# Fitting a minibinder to a Clostridium DUF4325 protein

The binder covers a patch of loops and helices on a DUF4325 domain-containing protein from Clostridium. Exposed tyrosine and phenylalanine rings lie toward one end, serines and asparagines line the middle, and a tail bearing isoleucine and leucine lies at the other end.

Target sequence: MKIINLGKCKKSESKVLSGRDVGIKWRKNFELNKIDNLDDEIEIIVPDDLYSINISFFLGLFGDSVRALGAEGFKNKYKFKCDDFLKKNIDKYIDKALRTSDILKG

Starting binder: MKKIKKRIKIIKDDGKILSIDAVLSEKASKKLKKYLKKLAKKGMKIYERIEPYEKIAENVDDKLAYRLKSEIQNAIEELQ

The predicted pose of the binder on its target:
Amino acid sequence: MKIINLGKCKKSESKVLSGRDVGIKWRKNFELNKIDNLDDEIEIIVPDDLYSINISFFLGLFGDSVRALGAEGFKNKYKFKCDDFLKKNIDKYIDKALRTSDILKG
Amino acid sequence: MKKIKKRIKIIKDDGKILSIDAVLSEKASKKLKKYLKKLAKKGMKIYERIEPYEKIAENVDDKLAYRLKSEIQNAIEELQ
Repeated sequence: MKIINLGKCKKSESKVLSGRDVGIKWRKNFELNKIDNLDDEIEIIVPDDLYSINISFFLGLFGDSVRALGAEGFKNKYKFKCDDFLKKNIDKYIDKALRTSDILKG
Repeated sequence: MKKIKKRIKIIKDDGKILSIDAVLSEKASKKLKKYLKKLAKKGMKIYERIEPYEKIAENVDDKLAYRLKSEIQNAIEELQ
């Protein structure tokens, strides 16, 4: 099982990961295209000092994985270690990558 | 097409302010307003003004302030 810590993506004083281009940069750095072709589960750690992940960053980093694996395939492969606030956001972002929901609905 | 300037403020418990700026159509502005009302159900005061900004939270800690800012930025991006 491979572990990816999103704290590596954070600028020193930033509390939020944002920007589609930044997400795409880190997708290449983490080689997620290769990882998506493997059967291994991936643990994604969101450290306590990273308060939120913006939708544009998520879509840049993981959007292609969601579309390639489907919602259940992505959730089965990518195990997020974070609190319920972030887990709820990630579920919404997965649906948005597949164009199945409106993030404005609570 | 007429655009509305919005500035949304989140006031932290140390008095510091996080700001969000957006330019929205009238339709998008109404949808954002409904979304901000949903956020108010989390026990936060949301201040709506006719002027160029809305104060949506007051006396919130650092973590909640950044999470609110991120949620509102997500909503604005969806409406654009």

The 80-residue minibinder lays its second helix along this patch, while its first helix reaches the tail. Every structure and binding effect described here is a computational prediction, not a measurement. Each candidate is made from the incumbent, the best design so far, and compared with it.

## The aromatic patch and the target's tail

Q: On the binder's second helix, Tyr66 rests against target Lys15, Val16 and Tyr51, and Leu79 against target Leu104. Binder Arg67 touches target Tyr51 and Phe85, hydrogen-bonds to the Tyr51 backbone and forms a salt bridge with Asp83. Are Tyr66Glu, Arg67Tyr and Leu79Ser worth making?

A: Probably not; binding is predicted to fall sharply, and no reliable pose emerges. Losing nonpolar surface along with a salt bridge is a plausible cause, though the blame cannot be divided.

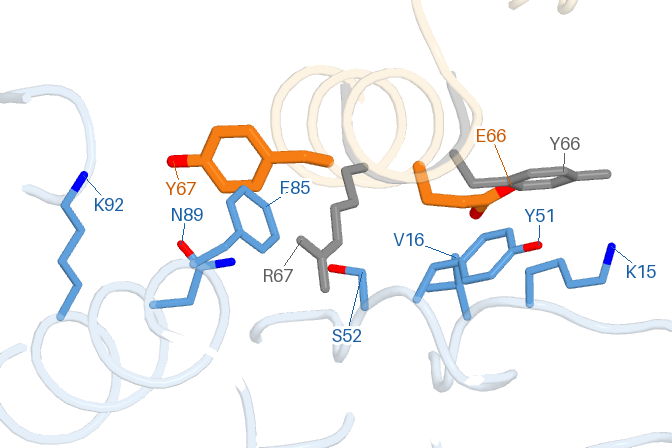
Arg67Tyr and Tyr66Glu laid onto the incumbent's pose, with old side chains gray, new ones orange, and target residues including Lys15, Val16, Tyr51 and Phe85 blue. Here and below, any dashes link polar atoms that lie close in one sampled model; some don't hold up in repeat predictions, and the text doesn't count them.

Q: Binder Arg67 pairs with target Asp83, while binder Glu78 pairs with target Lys96 and touches Ile103. Would you expect Arg67Leu with Glu78Asp to loosen the hold?

A: Yes, the predicted hold is far looser, and the binder's placement becomes uncertain. Leucine cannot form a salt bridge and aspartate has less reach than glutamate, so either mutation could contribute.

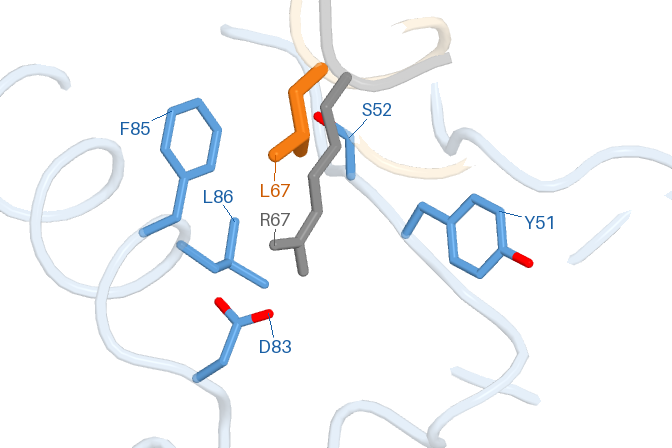
Arg67Leu beside target Tyr51, Asp83 and Phe85.

Q: Lys38, on the binder's first helix, hydrogen-bonds to the backbone of target Leu104. On the second, Lys63 lies against target Tyr51, and Ala75 grazes target Ile103 and Leu104. Lys38Tyr, Lys63Tyr and Ala75Lys: good idea or bad?

A: Bad idea; computed binding drops steeply, leaving no dependable pose. Rigid rings may fit poorly where flexible lysines sit, or the new lysine may crowd the tail.

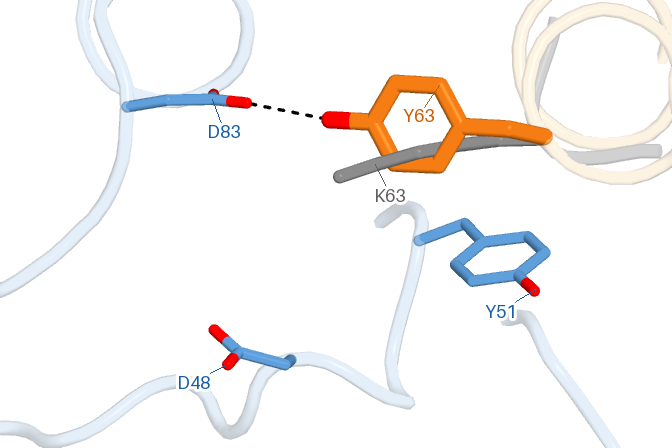
Lys63Tyr beside target Asp48, Tyr51 and Asp83.

## The polar middle

Q: Binder Ser70 hydrogen-bonds to target Ser52, a helical turn from where binder Arg67 meets the aromatic patch. Is Arg67Ser with Ser70Phe worth it?

A: Probably not; a large loss of binding is predicted. The binder cannot be placed with confidence. Every candidate lacking Arg67 fares badly, which suggests it matters, although none changes it alone.

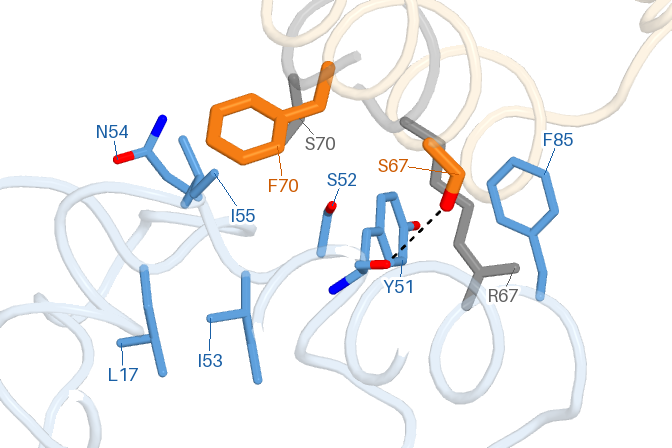
Arg67Ser and Ser70Phe near target Tyr51, Ser52, Asn54 and Phe85.

Q: Asp21, on the binder's second strand, has no lasting target contact, while Ser70 bonds to target Ser52. Would Asp21Lys with Ser70Asn loosen the hold?

A: Yes, the modelled hold loosens, and the pose is unreliable. Position 70 may have room for only a small side chain, though the charge reversal on the strand could also matter.

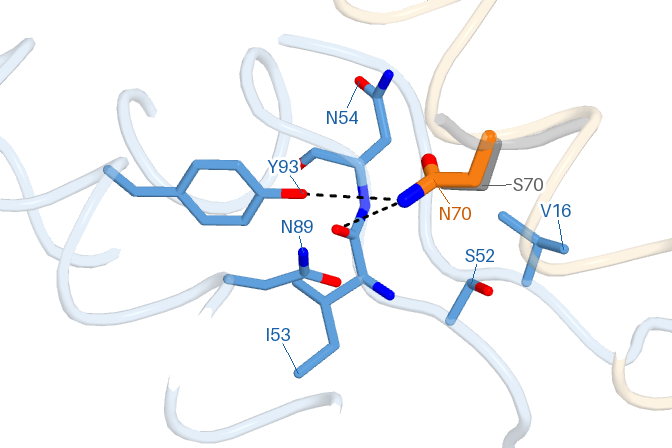
Ser70Asn among target Val16, Ser52 and Asn54.

Q: Binder Gln73 just brushes target Asn54. Its neighbour Asn74 hydrogen-bonds to target Asn54, Tyr93 and the backbone of Ile55, and also nestles against Ile55. Gln73Arg with Asn74Tyr: good idea or bad?

A: Bad idea; predicted binding drops, with no clear docking position. A bulky tyrosine probably cannot reproduce the hydrogen bonds of a compact amide, and the arginine may add to the cost.

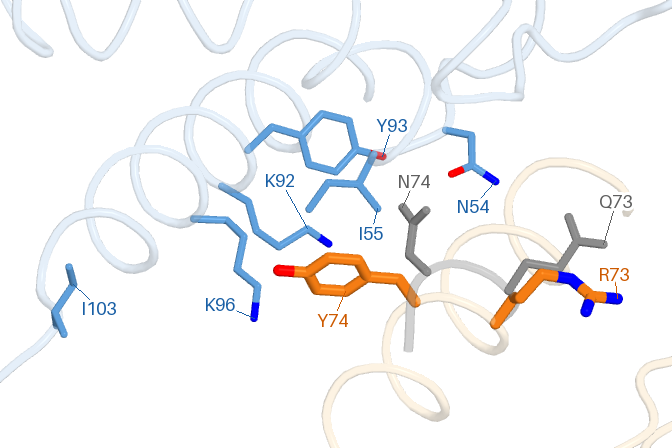
Asn74Tyr and Gln73Arg near target Asn54, Ile55 and Tyr93.

Q: Binder Lys2 sits in a loop without steady target contact, Gln73 skims target Asn54, and second-helix Glu77 hydrogen-bonds to target Ser56. Are Lys2Ser, Gln73Glu and Glu77Tyr worth making?

A: Probably, yes. A gain in binding is predicted, and all three pass into the new incumbent. Binder Glu73 hydrogen-bonds to target Asn54, and Tyr77 lies across target Ile55, Ser56 and Leu59, while Ser2 stays uninvolved. Binder Ser70 now touches target Val16 and bonds to Asn54, as binder Asn74 gives up its own bond to that residue. The rearranged bonds may explain the gain, but no mutation is isolated.

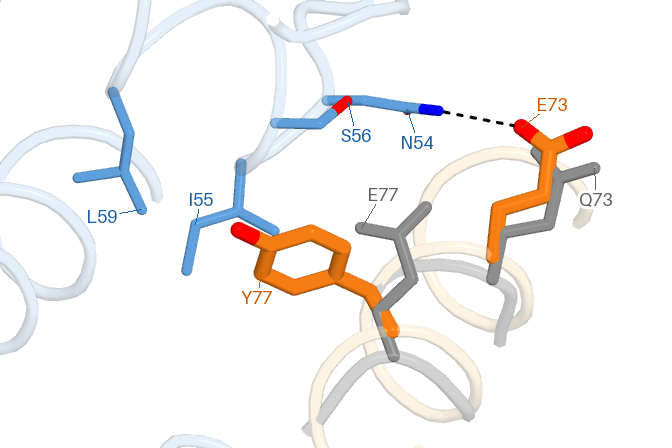
Glu77Tyr and Gln73Glu beside target Asn54, Ile55, Ser56 and Leu59.

## Along the second helix

Q: Binder Ala75 now has no consistent target contact, and Glu78 leans on target Lys96 in a salt bridge. Would you expect Ala75Tyr with Glu78Asp to loosen the hold?

A: Yes, predicted binding is much weaker. Tyr75 finds no partner, and Asp78 keeps the bridge but sits near the like charge of target Asp102. Binder Ser70 loses its packing with target Val16, as does Tyr77 with target Ser56. The shorter acid or the added ring may shift the helix.

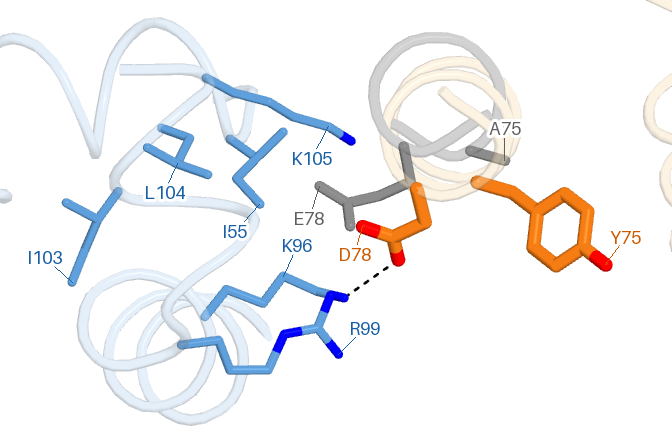
Glu78Asp and Ala75Tyr near target Lys96, Ile103 and Leu104.

Q: Binder Lys63 rests on target Tyr51, and binder Glu73 bonds to target Asn54. Lys63Leu with Glu73Lys: good idea or bad?

A: Bad idea; computed binding falls a long way, and no trustworthy pose remains. Lysine cannot accept a hydrogen bond as glutamate does, and branched leucine may suit the target's ring poorly.

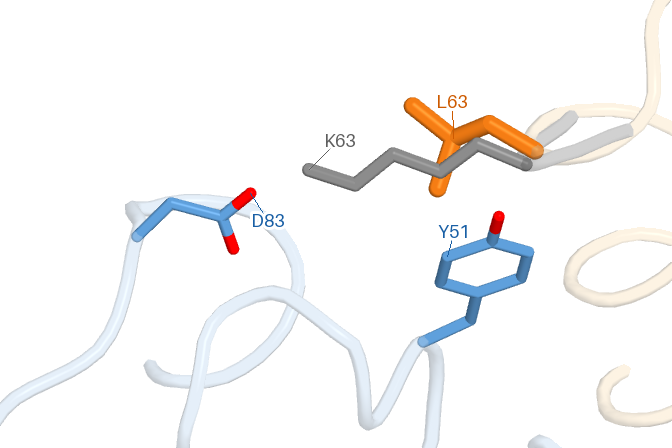
Lys63Leu beside target Tyr51 and Asp83.

Q: Binder Asp62 forms a salt bridge with target Lys15 and a hydrogen bond with Tyr51. Binder Glu71 touches target Phe85 and bonds to Asn89. Is Asp62Glu with Glu71Leu worth it?

A: Probably, yes. Binding is predicted to improve, and both mutations join the incumbent. Those polar links disappear, leaving Glu62 against target Tyr51 and Leu71 against target Phe85. Leucine plausibly suits that ring because it costs less than a charged group to remove from water, though Glu62 may share the credit.

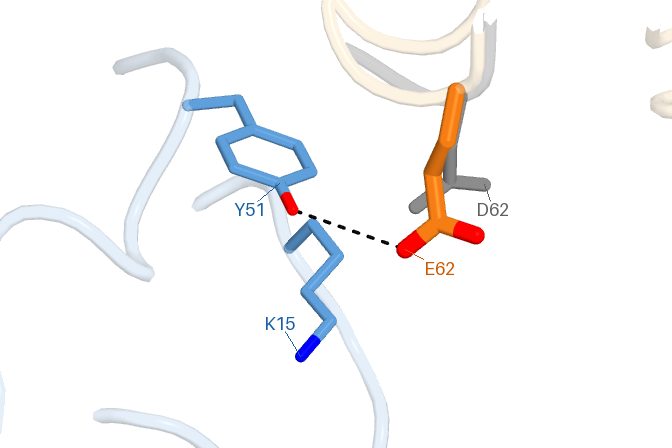
Asp62Glu beside target Lys15 and Tyr51.

Q: Binder Leu71 meets target Phe85, and binder Glu73 bonds to target Asn54. Would restoring the starting residues, with Leu71Glu and Glu73Gln, loosen the hold?

A: Yes, the predicted hold loosens. Yet Glu71 keeps its contact with target Phe85 and regains the bond to Asn89, and Gln73 still bonds to target Asn54. At least one of Leu71 and Glu73 therefore seems useful, and an added hydrogen bond need not repay the cost of burying a charge.

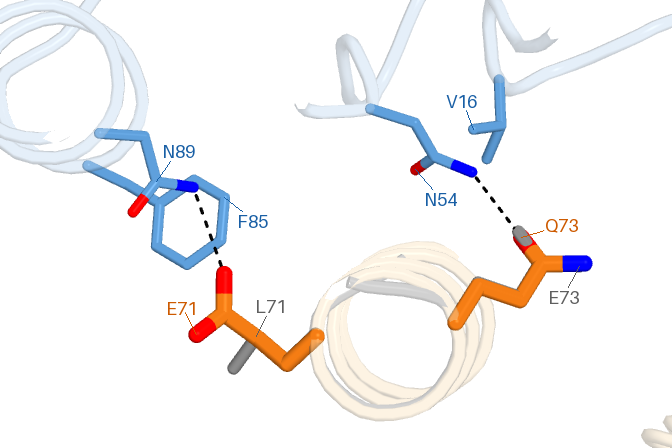
Leu71Glu and Glu73Gln near target Asn54, Phe85 and Asn89.

## The rim and the outer surface

Q: Gly43, in the binder's first helix, has no regular target contact, while binder Tyr77 covers target Ile55, Ser56 and Leu59. Gly43Glu with Tyr77Glu: good idea or bad?

A: Good idea; predicted affinity rises, and this candidate becomes the incumbent. Glu77 only grazes target Ile55 and Ser56, Glu43 gains no partner, and binder Asn74 loses packing against target Tyr93. The contacts do not explain the gain. Replacing flexible glycine may steady the helix, and Tyr77 appears dispensable.

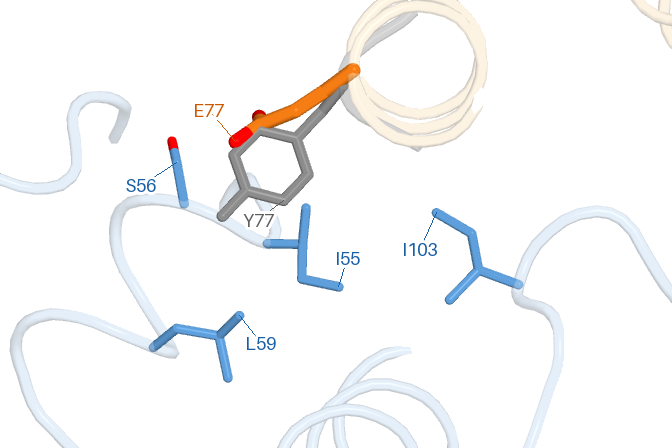
Tyr77Glu beside target Ile55, Ser56 and Leu59.

Q: Lys3, Lys6 and Lys12 lie on the binder's first strand, with no persistent target contacts. Are Lys3Leu, Lys6His and Lys12Ile worth making?

A: Not for binding; little change is expected, and the incumbent stays. The new residues also stay off the target, which probably explains the result. Binder Glu62 gains a hydrogen bond to target Tyr51 without evident benefit.

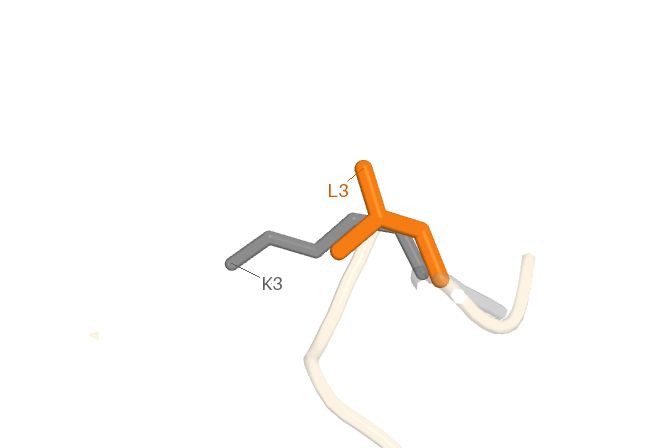
Lys3Leu, with no target residue near enough to draw.

## Around target Asn54, Ile55 and Lys96

Q: Binder Asn74 bonds to target Tyr93 and the Ile55 backbone. Binder Glu78 pairs with target Lys96, touches Ile103 and sits near Asp102. Would Asn74Lys with Glu78Lys loosen the hold?

A: Yes, the computed hold loosens greatly, and the pose is uncertain. Lys74 probably disrupts the hydrogen bonds, while Lys78 may be repelled by target Lys96.

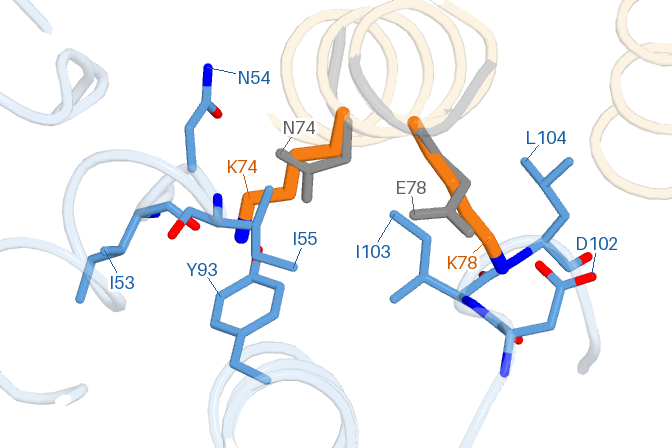
Asn74Lys and Glu78Lys laid onto the incumbent's pose, near target Ile55, Tyr93 and Asp102.

Q: Lys42, on the binder's first helix, does not reliably reach the target, while Glu73 bonds to target Asn54. Lys42Leu with Glu73Leu: good idea or bad?

A: Bad idea; predicted binding drops sharply, with no convincing placement. A leucine side chain cannot hydrogen-bond to target Asn54, a likely cost, though Lys42Leu could contribute too.

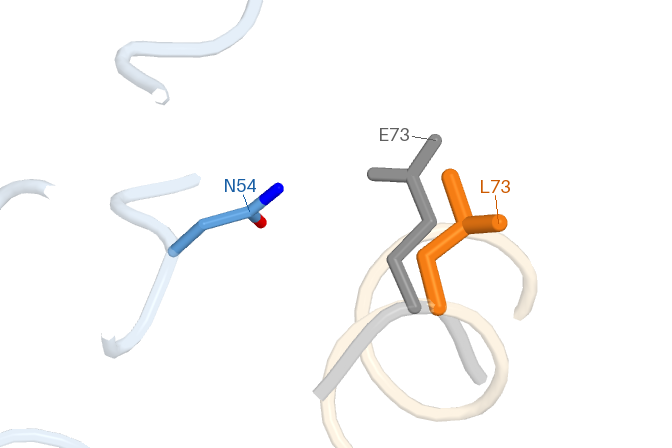
Glu73Leu beside target Asn54.

Q: Binder Asp61 occupies a loop with no stable target contact, and Asn74 fits against target Ile55, bonding to its backbone and to Tyr93. Is Asp61Glu with Asn74Asp worth it?

A: Probably not; binding is predicted to fall. Glu61 remains uninvolved, while Asp74 keeps those bonds and touches target Asn54, Ile55 and Tyr93. The contacts offer no clear explanation, but a charge may be costly in this snug spot.

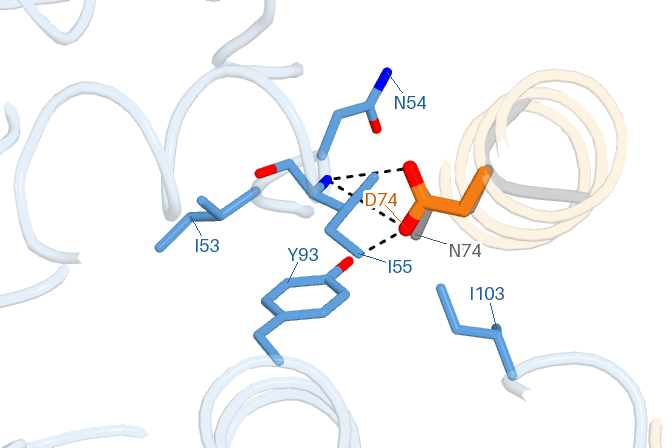
Asn74Asp among target Asn54, Ile55 and Tyr93.

## The whole interface

The best design is the incumbent formed by Gly43Glu and Tyr77Glu, and it is predicted to bind far better than the start. It carries Lys2Ser, Gly43Glu, Asp62Glu, Glu71Leu and Gln73Glu, with position 77 back at its original glutamate.

Final binder: MSKIKKRIKIIKDDGKILSIDAVLSEKASKKLKKYLKKLAKKEMKIYERIEPYEKIAENVDEKLAYRLKSLIENAIEELQ

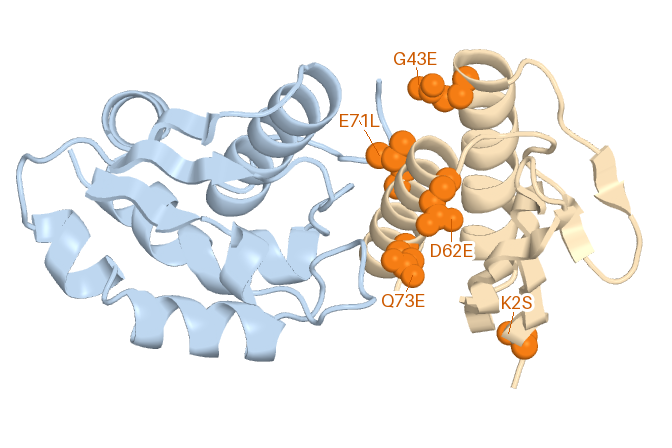
The final complex, with the target pale blue, the binder pale orange and side chains that differ from the start as orange spheres.

At the aromatic patch, the predictions favor binder Glu62, Lys63 and Tyr66 around target Tyr51, a long, positive Arg67 reaching target Asp83, and nonpolar Leu71 on target Phe85. In the middle, they favor a small Ser70 and an acidic Glu73 bonding to target Asn54, with a neutral Asn74 between target Ile55 and Tyr93. Toward the tail, they favor the reach of Glu78 to target Lys96, with binder Tyr35, Lys38 and Leu79 retained around target Leu104.

Because the mutations come in groups, each preference is an inference. Taken together, the predictions argue against replacing binder Arg67 or Lys63, enlarging positions 70 or 75, putting bulk or charge at 74, making 73 positive or nonpolar, and shortening the acid at 78 or reversing its charge.